# Mutating a minibinder against Asgard Rpo7

A tyrosine on one strand of Rpo7, a DNA-directed RNA polymerase subunit from the Asgard group, lay against the second and third helices of a 65-residue minibinder. The wider site mixed hydrophobic patches with charged side chains.

The target sequence was: MAVGLIVLRVLLSGEERPQVYSIVTVKDIVRIPPNQFGQPINEAALVHLRKNHENVLDRDIGLIIAVIEIDDIGQGRLIPGDGATYHSVTYKVLTFKPIRGEIIEGNVVELMDFGAFIRMGPLDGLCHVSQICDDFITQDSKGNALLGKESGRILAEGNQVRARITSISFESGNRSGKLGLTMRQPFLGKIGPDQSWVEDDVKAAHGETPKKEKKKHPERQTG

The starting binder was: MLYLFGNFALFRSLLGGKDIKAALKELYKGFKAAADNPEYYSEDIRELAKEQAENIEEILKELDK

The predicted pose of the binder on its target:
Amino acid sequence: MAVGLIVLRVLLSGEERPQVYSIVTVKDIVRIPPNQFGQPINEAALVHLRKNHENVLDRDIGLIIAVIEIDDIGQGRLIPGDGATYHSVTYKVLTFKPIRGEIIEGNVVELMDFGAFIRMGPLDGLCHVSQICDDFITQDSKGNALLGKESGRILAEGNQVRARITSISFESGNRSGKLGLTMRQPFLGKIGPDQSWVEDDVKAAHGETPKKEKKKHPERQTG
Amino acid sequence: MLYLFGNFALFRSLLGGKDIKAALKELYKGFKAAADNPEYYSEDIRELAKEQAENIEEILKELDK
């Protein structure tokens, strides 16, 4: 019997800013099957809460990354035809909400001609090919890499990247959200292991000229 | 150090041991290192990393109560 999560959000008085990580108190009903009646009820309930809720994206509170503790657990109730007991529980969870504009570092898990999928921990985001870098991007003949034609930059599965979240589309009750990413800003992009595009930005900040710089405009008339 | 910043895969691995505080402390170290690294992180990125470190620090304090 699925009874939707009842969220008791506890906010500090006068605090309005969004937070990426939060502790949220949740009310729920947990079912304890007969084969677990020999355990202390809090231990049994916690196992079920963790199994059912950790790494699950909830529309209202975000991604539940850890069930911390049970605050309260009620007396068991039996339902005819089911040998299990049902308990009201109040418990705390640690949550994560992606926020537009935040910076992530993750790794490439899949490459397509239209972009790269980046794993940022429990969530994946898409960096569209137009957002990878300021270059013409082609997929190599084997599909194992995205190549920057002018820059010589290479993005492959397993590469580590730094990106900014540019869009969040949080749809429906399924467990997938859509996160859009960009690497096409200063100090973003591939960070390793083979190449570092961020290192190019570091060098440019110190006045070093990129290997393949386009023609300079005349700066000024010299006397 | 760049490979540990904000990496949820490392965070999830630490949570496999169910030590939430240890995992949060590793995230804090990553964000703090980025916030304190002007060579490899632009000012706006460092400000965001500082905000995340502060957020994690608040969570850690709450867990200690």

That tyrosine was the target's Y21. All structures here were computed, and their effects on binding are estimates that no experiment has checked. A script chose the mutations, applying each set to the best design so far.

## Q to V at position 52

The binder's Q52, in helix 3, rested against target V20 and hydrogen-bonded to E102. With valine, the design ranked about the same and was not kept. V52 touched target V20 and Y21, so added nonpolar contact may have offset the lost hydrogen bond.

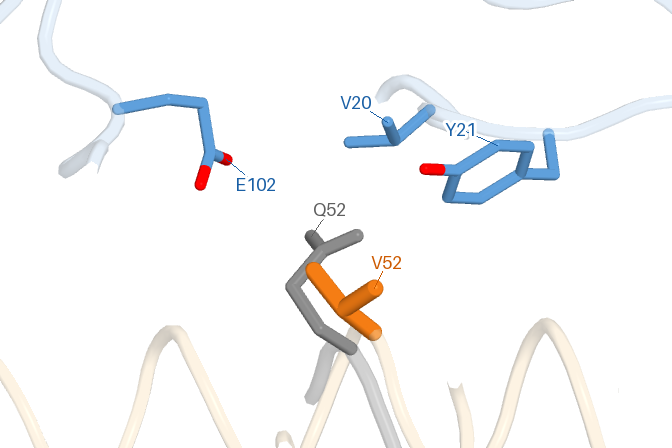
Q to V at position 52, with the old side chain gray, the new one orange, and target V20, Y21 and E102 blue. In every panel, a dashed line is a polar contact in that particular model; a bond that most other predictions lack is treated as absent in the text.

## Y to K at position 41

In a binder loop, Y41 lay against target R162 and hydrogen-bonded to it and to E105. Lysine was strongly disfavored by the calculation, and no reliable binding arrangement emerged. Replacing an aromatic ring with a positive charge beside an arginine probably traded packing for repulsion.

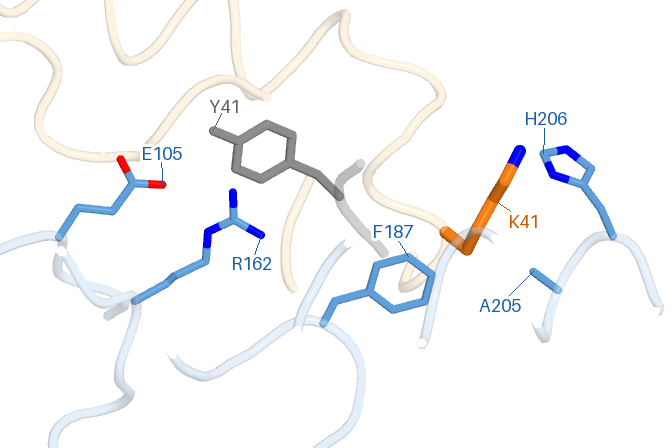
Y to K at position 41, overlaid on the earlier pose near target E105, R162 and F187.

## N to G at position 7, L to D at position 24, Y to F at position 40

The binder's N7 grazed target E105, and L24 touched target L94. Its loop residue Y40 met target E199 and V202, hydrogen-bonding to E199 and, through its backbone, to R162. This design ranked far lower and could not be placed confidently. Aspartate beside a leucine was a plausible culprit, but glycine can weaken a helix, and phenylalanine lacks tyrosine's hydroxyl.

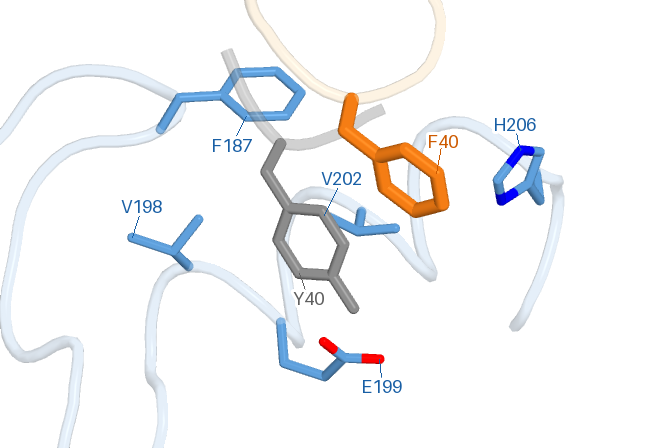
Y to F at position 40, overlaid on the earlier pose near target E199, V202 and H206.

## L to K at position 63

Near the end of helix 3, binder L63 sat against target I23 and I68. The lysine version was predicted to bind more weakly. K63 reached only I23, which binder E62 no longer touched, suggesting that a flexible, charged chain covered this hydrophobic patch poorly.

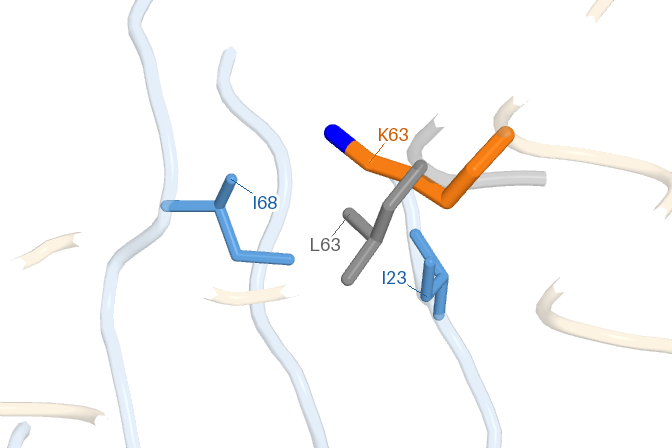
L to K at position 63, beside target I23 and I68.

## Q to N at position 52

This mutation shortened binder Q52, which touched target V20 and bonded to E102, by one carbon. The design was predicted to bind more tightly and became the best design so far.

N52 kept the E102 bond but left V20. Elsewhere, binder F8 gained target L63 and I65, and binder F11 gained L94, while Y40 and Y41 each lost hydrogen bonding to a target glutamate. The shorter amide may have let helix 1 settle better while preserving a bond that valine could not make.

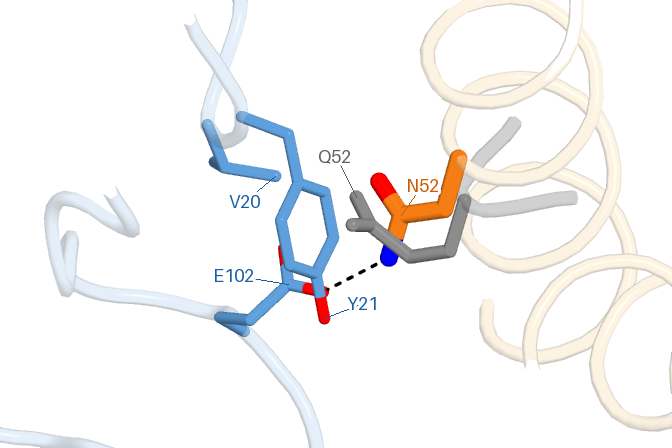
Q to N at position 52, with target V20, Y21 and E102.

## M to H at position 1, E to G at position 39, N to F at position 55

Binder M1 had no consistent partner, and E39 touched target H206. In helix 3, N55 lay against target Q19 and Y21 and bonded to the backbone of V20 and Y21. Predicted binding was essentially unchanged, and the mutations were dropped. H1 and G39 made only glancing contacts. F55 lost the hydrogen bonds but covered target Q19, V20 and Y21, while binder R12 gained a salt bridge to target E54. Gains and losses may have cancelled.

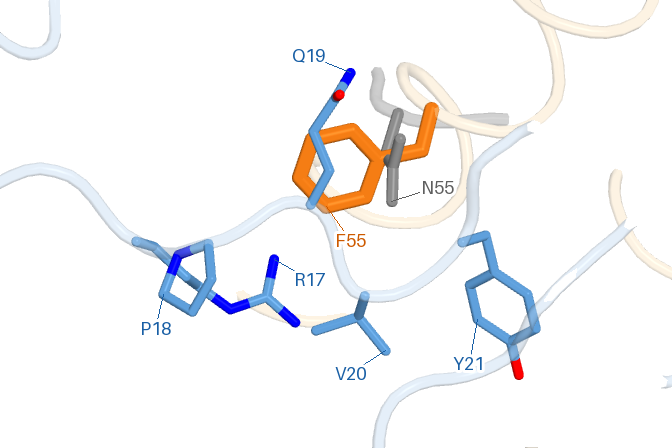
N to F at position 55, beside target Q19, V20 and Y21.

## I to L at position 20

In helix 2, binder I20 contacted target A66 and I68. Leucine left the ranking about level and was not adopted. L20 retained only A66, so contact with I68 from this position appeared dispensable.

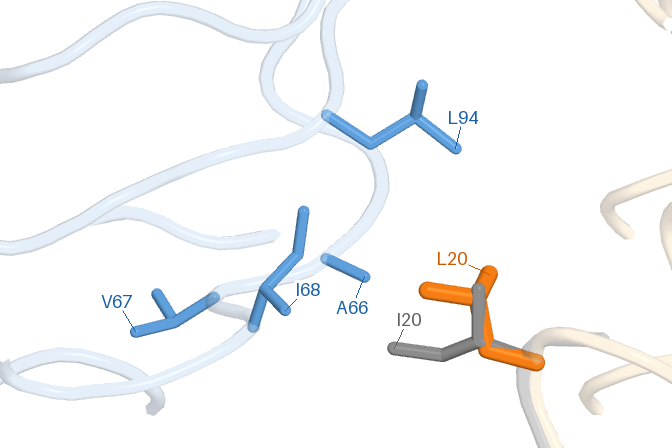
I to L at position 20, near target A66, I68 and L94.

## L to F at position 27, N to V at position 55, I to M at position 56

Binder L27, N55 and I56 all touched target Y21, with N55 also meeting Q19 and bonding to the target backbone. The result was a poorer predicted binder. V55 and M56 stayed on Y21, but F27 only skimmed it, and the backbone bonds vanished. Those bonds had also gone in the neutral design containing F55, so poorer packing around Y21 may have contributed.

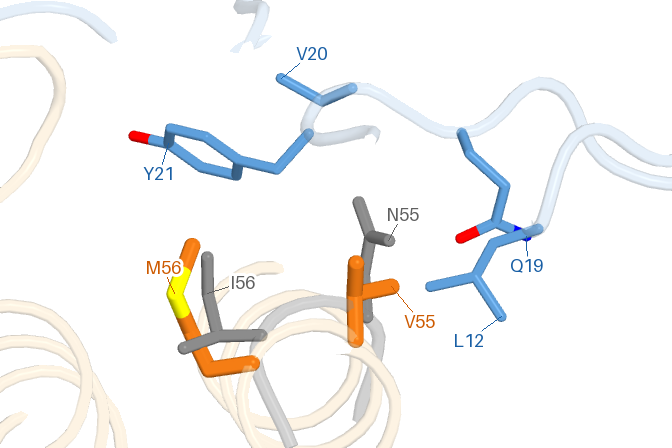
N to V at position 55 and I to M at position 56, with target Q19, V20 and Y21.

## Y to A at position 3

Y3, in the binder's opening loop, only brushed target E105. Removing its ring made no appreciable difference to the ranking, and tyrosine stayed. A3 brushed the same residue, suggesting that the ring contributed little in this pose.

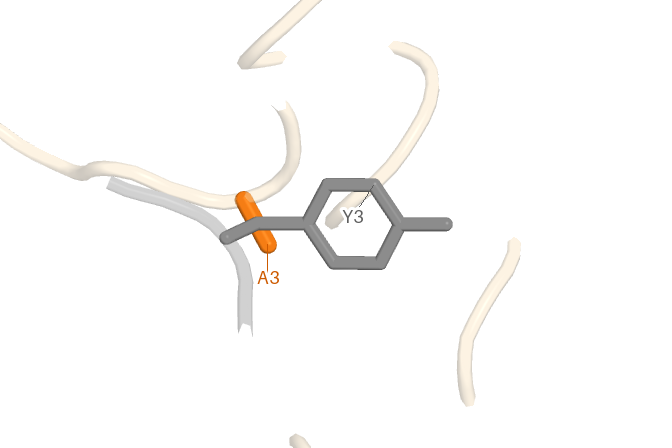
Y to A at position 3, with no target residue near enough to draw.

## F to L at position 5

The binder's loop residue F5 lay across target I103 and E105 and made a backbone-to-backbone hydrogen bond with E105. Leucine was expected to hurt binding. L5 made only faint contact with that strand, and binder F8 and F11 lost target I65 and L94, respectively. The flat ring probably helped seat both the loop and the following helix.

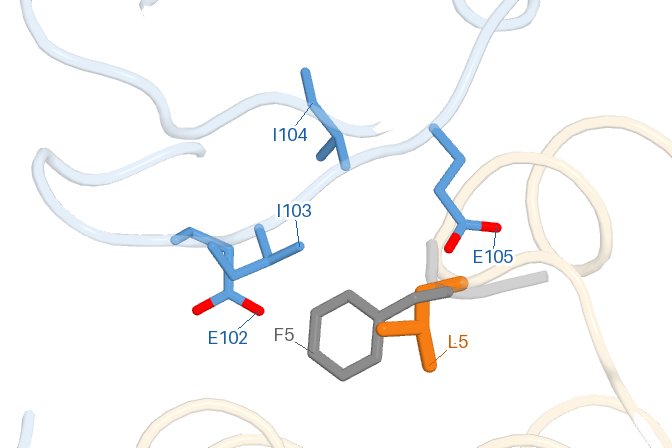
F to L at position 5, along target E102 to E105.

## I to Q at position 20, L to M at position 24, I to E at position 45

These binder residues all had hydrophobic partners on the target: I20 had A66 and I68, L24 had L94, and I45 had I103. The design ranked much lower, with no dependable pose. Burying polar glutamine and charged glutamate was likely costly, though no single mutation could be blamed.

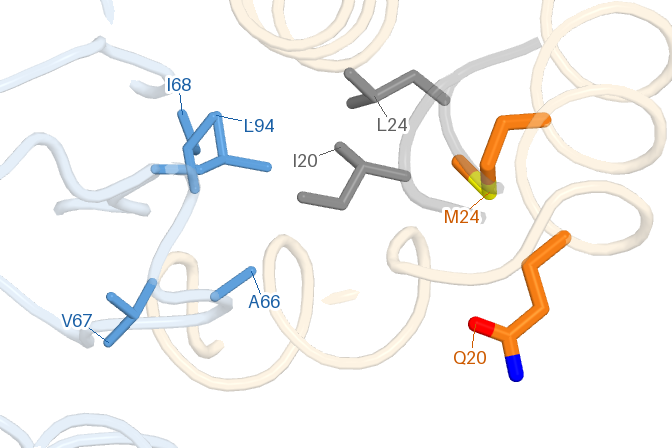
I to Q at position 20 and L to M at position 24, overlaid on the earlier pose near target A66, I68 and L94.

## F to W at position 5, G to K at position 6, E to Y at position 51

Binder F5 held target I103 and E105, G6 grazed target I104 and E105, and E51 had no regular contact. The calculation disfavored the combination. The binder shifted, with W5 moving to target Q160 and K6 finding no stable partner, although Y51 engaged target R17 and Q19. The enlarged opening loop may no longer have fitted along the strand.

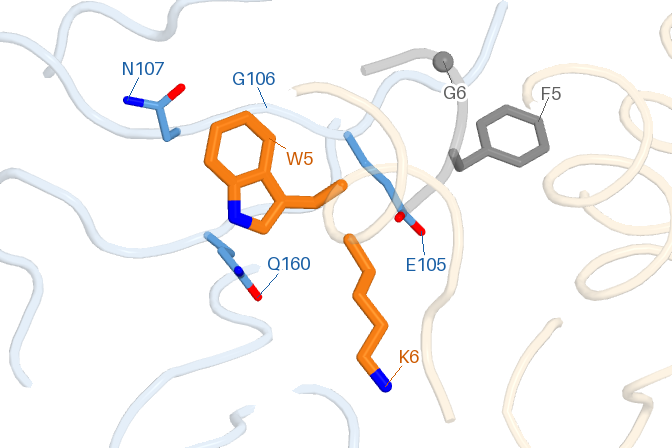
F to W at position 5 and G to K at position 6, near target E105 and Q160, with the old binder overlaid on the new pose.

## L to K at position 63, alongside N52

Binder L63 still contacted target I23 and I68 in the design carrying N52. Lysine again ranked lower. It lost I68 as before, strengthening the inference that this patch preferred a hydrophobic partner.

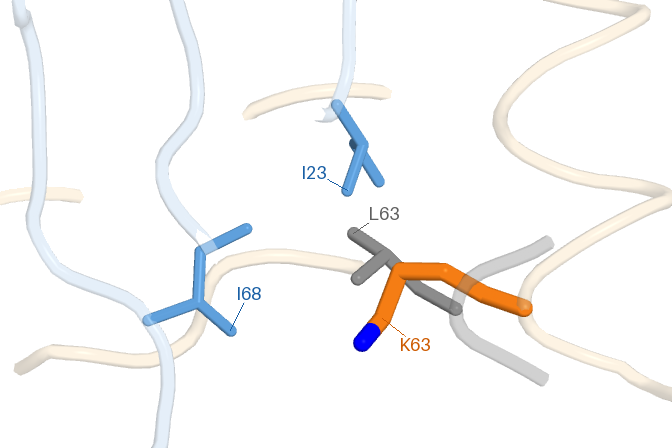
L to K at position 63, with target I23 and I68.

## N to S at position 7, I to L at position 20, Y to K at position 40

Binder N7 lightly touched target E105, I20 met target A66 and I68, and Y40 rested on target V202. Together the mutations gave a better predicted binder, which became the best design so far.

The pose shifted. S7 met target F96, L20 only grazed target I68 and L94, and the backbone of K40 bonded to target R162. Binder Y3 and F8 reached target G106, and the backbone of binder G6 bonded to Y21, while F8 left target L63, I65 and P122. Since L20 alone had been neutral, the gain probably involved position 7, position 40 or the combination.

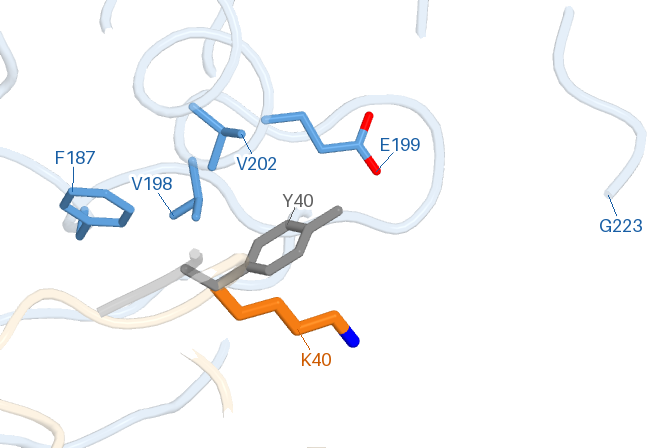
Y to K at position 40, near target F187, E199 and V202.

## L to V at position 24

In helix 2, binder L24 leaned on target L94. Valine was predicted to weaken binding. V24 scarcely reached L94, suggesting that length mattered here as well as hydrophobicity. Valine also tends to suit helices less well.

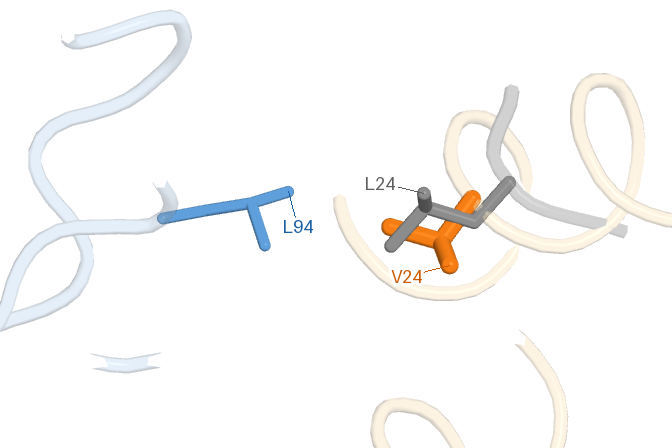
L to V at position 24, beside target L94.

## L to P at position 20, K to F at position 40, L to E at position 48

Binder L20 skimmed target I68 and L94, the K40 backbone bonded to target R162, and L48 touched target R17. This design was a far poorer predicted binder.

Yet P20 met target I68, F40 met target V202, and E48 bonded to the backbone of target I103 and formed a salt bridge with R164. However, E48 also sat near the negative target E102, and binder F5 lost its backbone pairing with E105. These costs, along with proline in a helix, may have outweighed the new contacts.

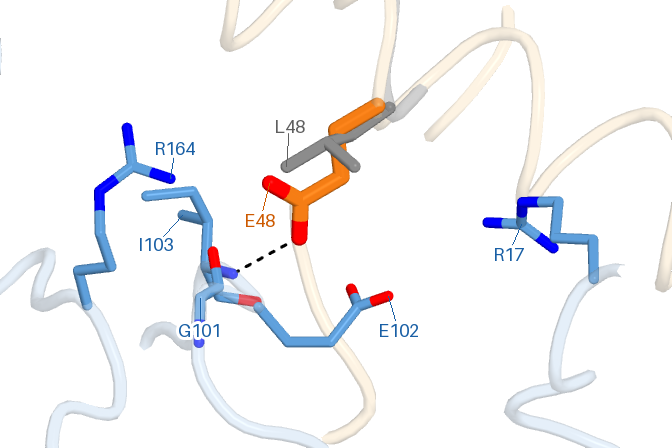
L to E at position 48, with target R17, E102, I103 and R164.

## Y to E at position 41

The ring of binder Y41 still lay against target R162. With glutamate, the design was predicted to bind more weakly. E41 did form a salt bridge with R162, but the pose shifted, and binder G6, S7 and F8 lost their contacts with target Y21, F96 and G106. With both charges disfavored here, the ring's packing seemed more useful than charge pairing.

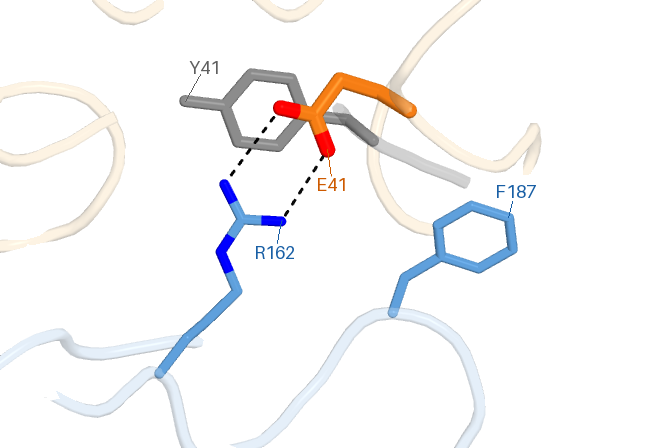
Y to E at position 41, beside target R162 and F187.

## The resulting design and what the target favored

The best design overall carried N to S at position 7, I to L at position 20, Y to K at position 40 and Q to N at position 52. It ranked far higher than the start, and its interface was predicted with confidence.

Its sequence was: MLYLFGSFALFRSLLGGKDLKAALKELYKGFKAAADNPEKYSEDIRELAKENAENIEEILKELDK

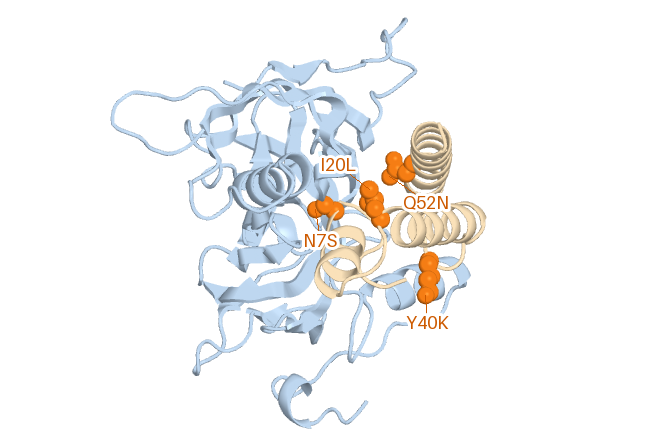
The final complex, with the target pale blue, the binder pale orange, and side chains that differ from the start as orange spheres.

The predictions favored aromatic rings in the binder's loops: F5 along target I103 to E105, and Y41 against target R162. They also favored leucine at binder position 24, reaching target L94, and at position 63, covering target I23 and I68. At position 52, a short amide bonding to target E102 did best. Binder L27, F31, N55, I56 and I59 surrounded target Y21, although none was tested alone.

The calculations argued against charges at binder position 41, lysine at 63, leucine at 5 and valine at 24. Evidence from combined mutations also cautioned, less firmly, against bulk at positions 5 and 6, proline in helix 2, and polar residues facing hydrophobic patches. Even a new salt bridge did not ensure tighter predicted binding when established packing and backbone bonds were lost with it.